User: A tyrosine on a strand sits at the heart of this site on a DUF4829 domain-containing protein from Oscillospiraceae. The binder is a nanobody.

Target: MKRLLPFLFALLFLLPGCNPTPKTPEELVAPAMEAYGWFVTGGLHYQAEEVWVEGDSSPWHQVDDSRFPDYQSFCRYLTGIFPQEMVDGTLLAGGNYRELDGKLYTRGNIREKNRFIGGADYALVSETDSRREIMATAYFVKGAQEYLFVQEKVDGKWLFTQFPYFY

Starting nanobody: QVQLVESGGGLVQAGGSLRLSCAASGYTSSLRVMGWYRQAPGKERELVAGINLRLGGTYYADSVKGRFTISRDNAKNTVYLQMNSLKPEDTAVYYCAALSPGKDEWDYWGQGTQVTVSS

A model of the two together, with the target as the first chain:
Amino acid sequence: MKRLLPFLFALLFLLPGCNPTPKTPEELVAPAMEAYGWFVTGGLHYQAEEVWVEGDSSPWHQVDDSRFPDYQSFCRYLTGIFPQEMVDGTLLAGGNYRELDGKLYTRGNIREKNRFIGGADYALVSETDSRREIMATAYFVKGAQEYLFVQEKVDGKWLFTQFPYFY
Amino acid sequence: QVQLVESGGGLVQAGGSLRLSCAASGYTSSLRVMGWYRQAPGKERELVAGINLRLGGTYYADSVKGRFTISRDNAKNTVYLQMNSLKPEDTAVYYCAALSPGKDEWDYWGQGTQVTVSS
């Protein structure tokens, strides 16, 4: 693509018409829906090999996802989407994921989706410099329901402070 | 109480277009969400497209995405389904449905309009 760029600023994005397209409401919510869903319905790939910890009634499996080579990378990913208190107190506290020797492990037990067989649409309700409200319309077999998601800018990061996960 | 009346169905050759209309009458200002469903012979009714009437968000099933467009005309209390690049597998009775406040199941349905796409 040929662009008219001042050569003094060739190292920077000073191209006419090169402002990035804003993310759609769906693009804002989708990564969070996936991540939250790992703790509710599942979806992280894991190895078949079982690792047993003394006293447990079910095994652990090492997560096999290139995004998460270790436990710390998983936690950093989550805290880029959700507030620390939600990650620690709601998501990780559920006990389906843990660290073993710096690696990420899962129980592998995943709830099946039993209500949500359609899709959803997402629409921006409001946006300020520090807050977004996004309405999802979720379509089910026999109807639809609306859910309000809220992102807030916290220390330079957009975090979901209200996340009514639906499945 | 709301009544929904579909129109615009018919016979069309593959690759053609049709525009379906769903005219709503009655207490239409209370409607929140509308959808288009279709039912082919021997198949279950399936969601095709949806629209949030307040916010304008739209949803499309994968089988129609890029070919069908749902839209509305608030002044006429009418929702449309523009159907382009039609295929024989789009042959079905098309129904519109609507959702009232406080409901999570479709509480109004139209009578349906037949769309037949010949190869």

How do they meet?

Model: All structures and changes in binding here are predictions, not measurements. Numbering runs sequentially along each chain, without an antibody scheme.

That tyrosine, target Tyr139, contacts binder Val33, Leu47, Ile51, Tyr59 and Trp106. Target Glu146 forms salt bridges with binder Arg32 and Arg54. The best design so far serves as the baseline for each round.

User: What does G57L/W106F do?

Model: It ranks far lower than the start. In CDR2, Gly57 grazes target Asp121; in CDR3, Trp106 lies against target Tyr139 and Lys142 through Ala144. The variant has no reliable pose, so crowding by leucine and poorer coverage by phenylalanine are only possibilities.

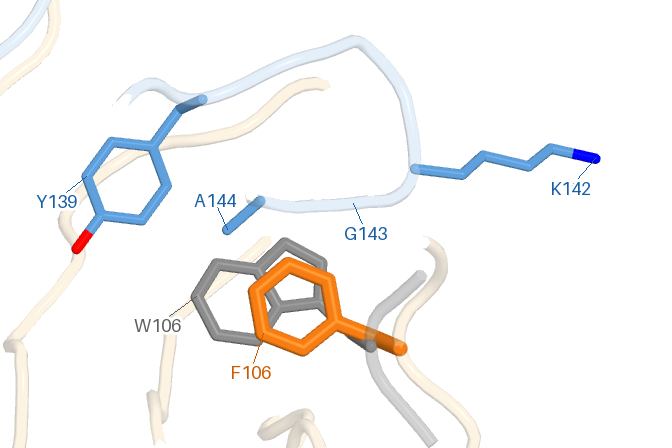
W106F beside target Tyr139 and Lys142 through Ala144, with the old side chain gray, the new orange and the target blue. Throughout, dashed lines are the polar contacts of just the one model drawn; the discussion ignores those that don't recur across predictions.

User: And D104L/W106F?

Model: The calculation disfavors it. Binder Asp104, in CDR3, pairs its backbone with that of target Ala144, which leucine could also do. Suspicion falls on W106F again, but the placement is uncertain and neither substitution is isolated.

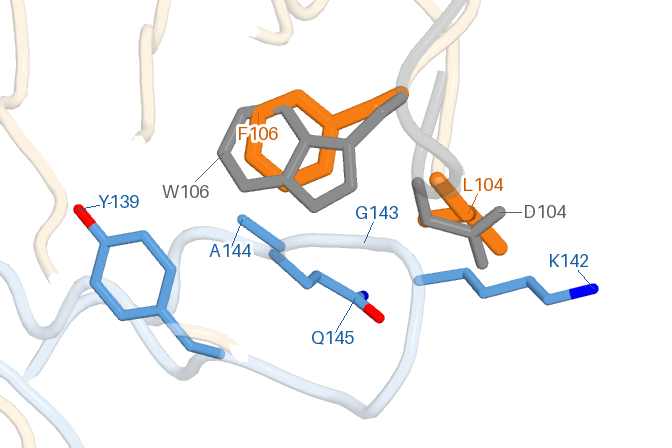
W106F and D104L near target Tyr139, Lys142, Ala144 and Gln145.

User: What about G50A/N52H/Y59P in CDR2?

Model: This ranks lower. In the baseline, Gly50 skims target Tyr139, Asn52 hydrogen-bonds to target Thr137 and Glu146, and Tyr59 covers target Gly119, Ala120 and Tyr139. Those bonds and that cover may suffer, though no dependable pose shows it.

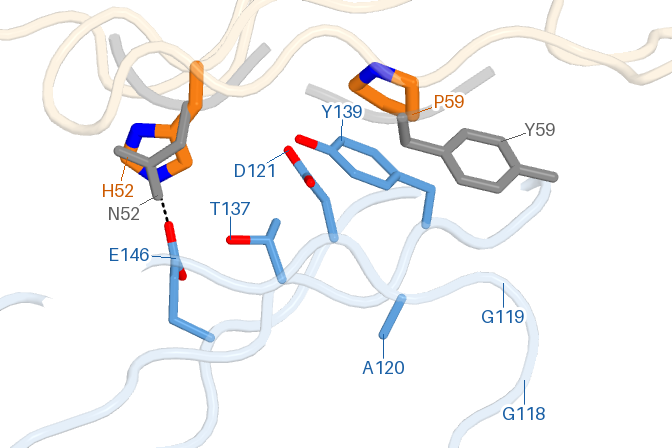
Y59P and N52H with target Gly119, Thr137, Tyr139 and Glu146.

User: How does P101S/D104T fare in CDR3?

Model: It ranks higher and becomes the baseline. Neither proline nor serine at 101 contacts the target steadily, and Thr104 keeps the backbone bond to target Ala144. The contacts do not explain the gain.

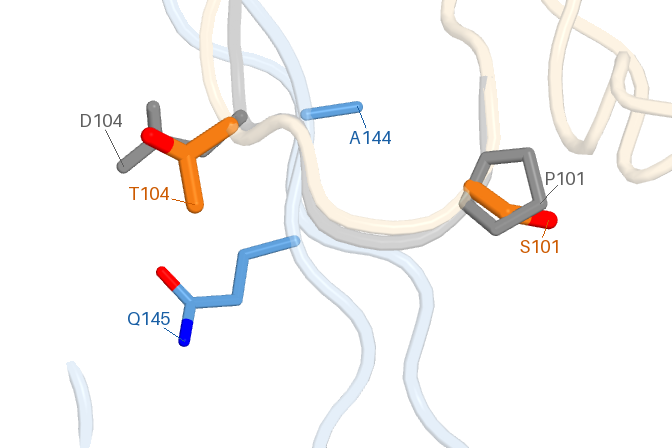
D104T and P101S with target Ala144 and Gln145.

User: What happens with G57P/T104L?

Model: It is strongly disfavored. Pro57 rests on target Asp121 and Ala123, where glycine makes little contact, and Leu104 keeps its backbone bond while reaching target Gln145. Despite the added contact, proline may strain CDR2.

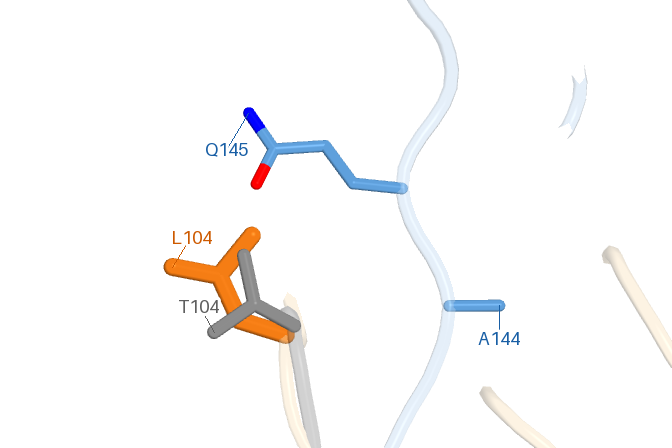
T104L beside target Ala144 and Gln145.

User: And G50V/L55F/Y59G?

Model: This is computed to be highly unfavorable. Baseline Leu55, in CDR2, sits on a hydrophobic target patch of Ala123, Val125 and Met135. Phenylalanine adds bulk there, Val50 might crowd target Tyr139, and Gly59 removes an aromatic ring. Without a trustworthy pose, the cause stays open.

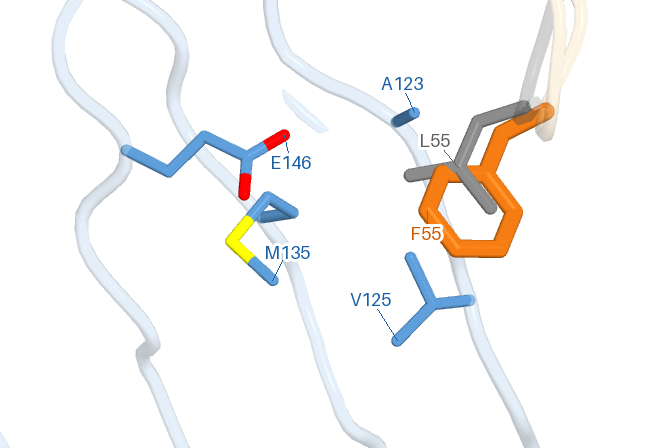
L55F with target Ala123, Val125, Met135 and Glu146.

User: What of V33L/I51L/N52W?

Model: It ranks far below the baseline. Val33, in CDR1, normally nestles against target Thr137 and Tyr139, while Ile51 bonds to that tyrosine through its backbone. The variant cannot be placed reliably; plausibly, tryptophan is too large for the polar spot Asn52 occupies.

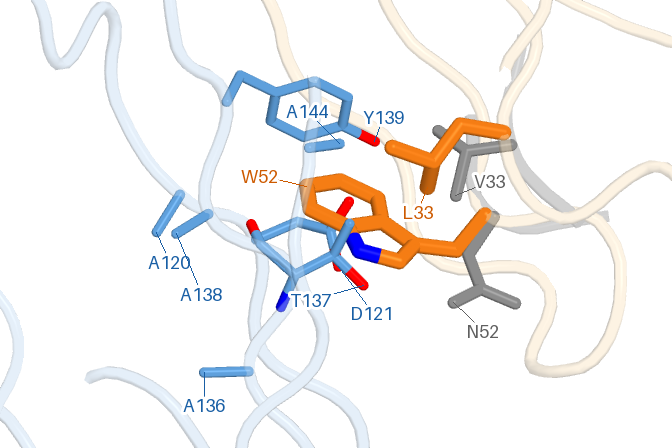
N52W and V33L laid onto the earlier design's pose, near target Thr137 and Tyr139.

User: How about R32N/W106V?

Model: The pair is disfavored. In CDR1, the salt bridge to target Glu146 becomes a hydrogen bond. Val106 keeps its backbone bond and packing with target Lys142 but loses Tyr139, Gly143 and Ala144. Binder Tyr37 and Thr104 gain contact with target Lys142 and Gln145 respectively, while Val33 leaves target Thr137. The gains apparently cannot offset the lost charge and ring surface.

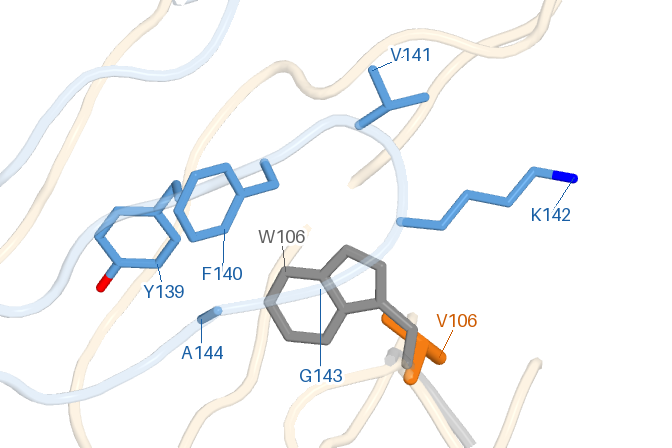
W106V against target Tyr139 through Ala144.

User: What does G57H/Y59K/T104L give?

Model: It ranks lower. His57 reaches target Ala123, which binder Leu55 gives up. Lys59 retains tyrosine's packing partners and adds target Asp121, but loses this baseline's hydrogen bond to the backbone of target Gly118. Leu104 meets target Gln145, and binder Thr58 gains a backbone bond to Asp121. Perhaps the losses outweigh these additions.

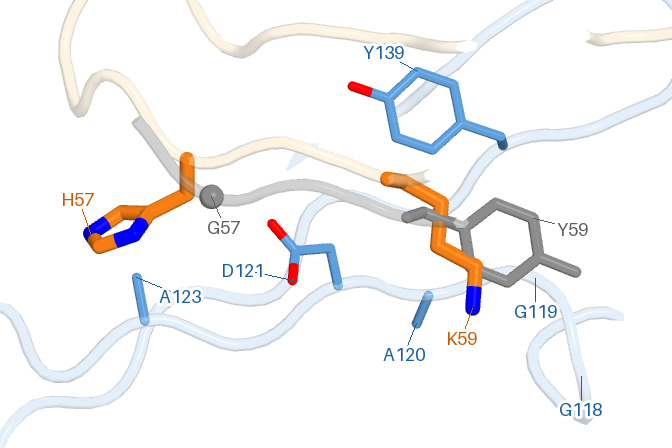
Y59K and G57H near target Gly118, Asp121, Ala123 and Tyr139.

User: And G57S/T104D?

Model: The calculation favors it, and both substitutions carry forward. Ser57 turns a glancing contact with target Asp121 into packing and a hydrogen bond, whereas Asp104 loses the backbone bond to target Ala144 and only brushes that stretch. A small hydroxyl suits a carboxylate, making serine the likelier contributor, though it is not tested alone.

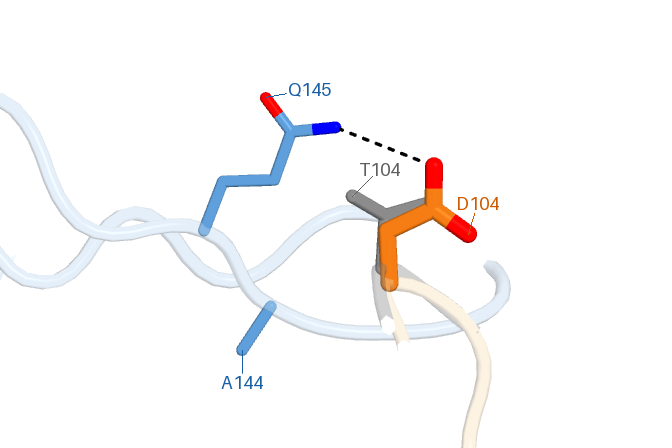
T104D beside target Ala144 and Gln145.

User: What about a round with N52G/T58I?

Model: It ranks much lower. Glycine cannot make asparagine's side-chain bonds to target Thr137 and Glu146, while Thr58 has only a faint contact with target Asp121 to lose. That suggests position 52, although no reliable pose emerges.

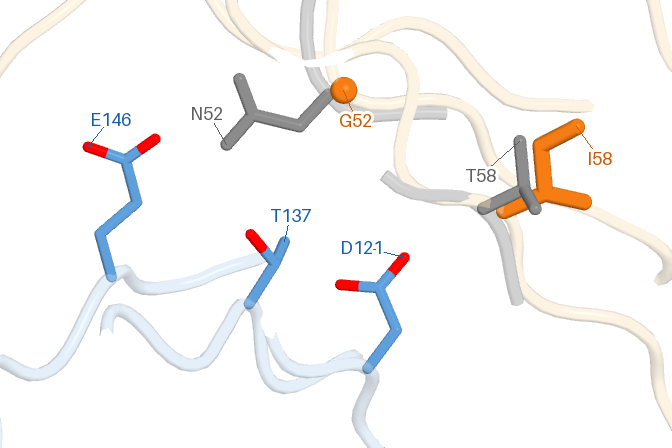
N52G and T58I with target Asp121, Thr137 and Glu146.

User: How does R54D/L55E do?

Model: It is computed to be very unfavorable. The pose is unresolved, but Asp54 could repel target Glu146, arginine's salt-bridge partner, and Glu55 would bring charge onto the hydrophobic patch that leucine covers.

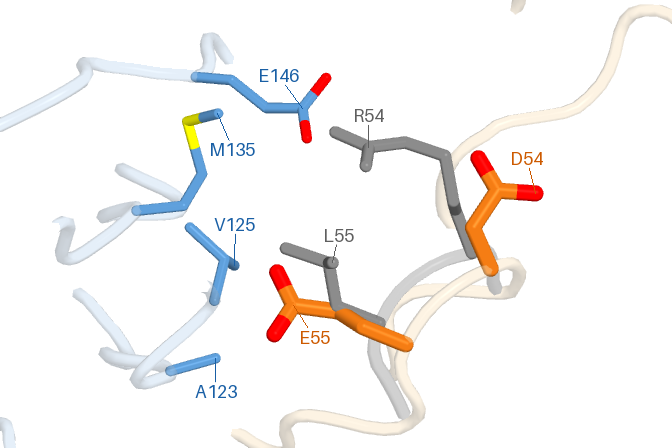
L55E and R54D laid onto the earlier design's pose, near target Ala123, Val125, Met135 and Glu146.

User: And N52T/E105K?

Model: The calculation strongly disfavors it. Threonine may not reach the partners of binder Asn52, and replacing Glu105, which leans from CDR3 onto target Lys142, could bring two positive charges together. Both are inferences, since the variant's placement is uncertain.

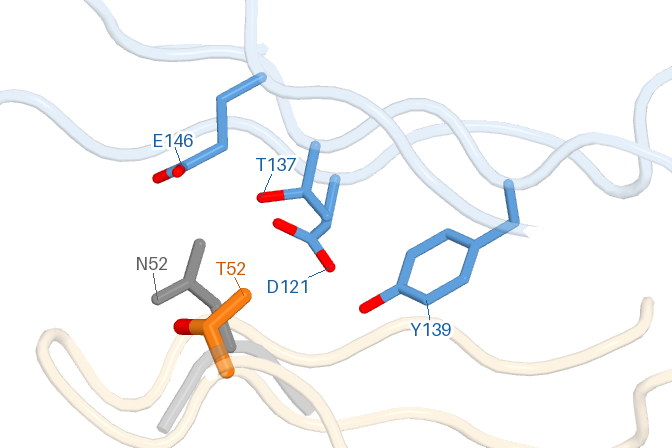
N52T laid onto the earlier design's pose, near target Thr137, Tyr139 and Glu146.

User: What comes of R54E/L55A?

Model: It ranks far lower. Glu54 gives up the salt bridge and finds no stable partner. Ala55 loses target Met135 and scarcely reaches Ala123 and Val125, probably leaving the patch poorly covered.

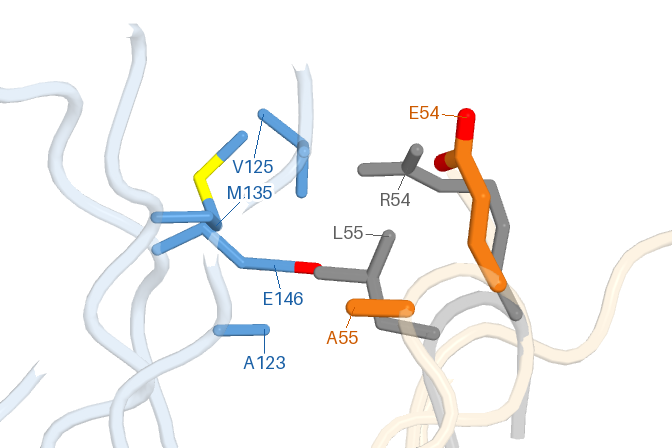
L55A and R54E with target Ala123, Val125, Met135 and Glu146.

User: And R54N/L55T/D104F?

Model: This is computed to be favorable and becomes the baseline. Asn54 also lacks a steady partner, so that salt bridge appears dispensable. Thr55 keeps all of leucine's contacts with the patch, presumably helped by its methyl group. Phe104 restores the backbone bond to target Ala144 and lies against Gln145. The credit cannot be assigned to one substitution.

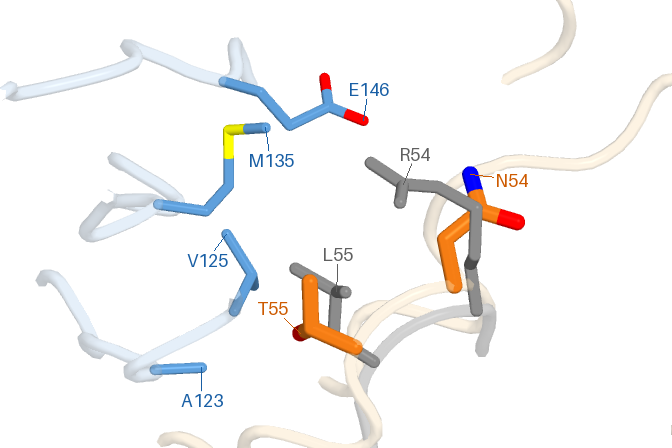
L55T and R54N with target Ala123, Val125, Met135 and Glu146.

User: What does V33T/I51V do?

Model: It ranks lower. Thr33 holds target Tyr139 but loses Thr137, while Val51 keeps the backbone bond. Binder Arg32 gains packing with target Glu146 and a bond to the Ala144 backbone, and binder Tyr37 bonds to the backbone of target Phe140. Even so, position 33 may prefer valine's wholly nonpolar surface.

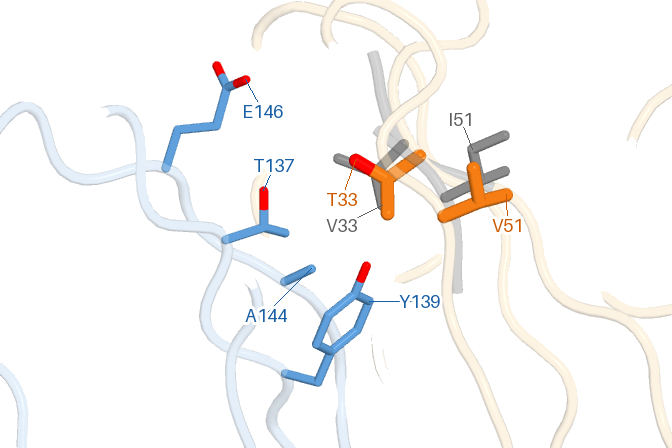
V33T and I51V near target Thr137, Tyr139, Ala144 and Glu146.

User: Which design leads overall?

Model: The one carrying R54N/L55T/G57S/P101S/D104F, which ranks far above the start and has a confidently predicted interface.

Its sequence: QVQLVESGGGLVQAGGSLRLSCAASGYTSSLRVMGWYRQAPGKERELVAGINLNTGSTYYADSVKGRFTISRDNAKNTVYLQMNSLKPEDTAVYYCAALSSGKFEWDYWGQGTQVTVSS

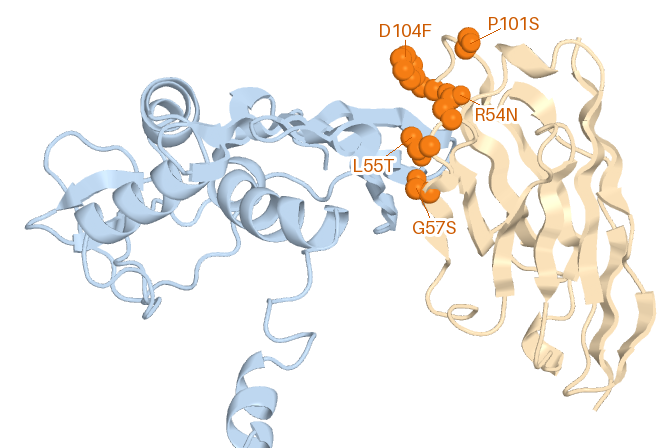
The whole final complex, with the target pale blue, the binder pale orange and side chains that differ from the start as orange spheres.

User: What does this target want from a binder?

Model: The predictions favor surrounding target Tyr139 with nonpolar Val33 and Leu47, aromatic Tyr59 and Trp106, and the backbone of Ile51. They favor CDR3 backbone bonds from positions 104 and 106 to target Ala144 and Lys142. The preferred polar pairs are binder Arg32 with target Glu146, Asn52 with target Thr137, and Ser57 with target Asp121. Position 55 does best covering the hydrophobic patch, as leucine or threonine does, and 54 need not be positive.

Disfavored designs carry acids at 54 or 55, alanine or phenylalanine at 55, bulky residues or proline at 57, smaller residues at 106, or replacements for Val33, Asn52 or Tyr59. Because every round combines substitutions, these preferences for single positions remain inferences.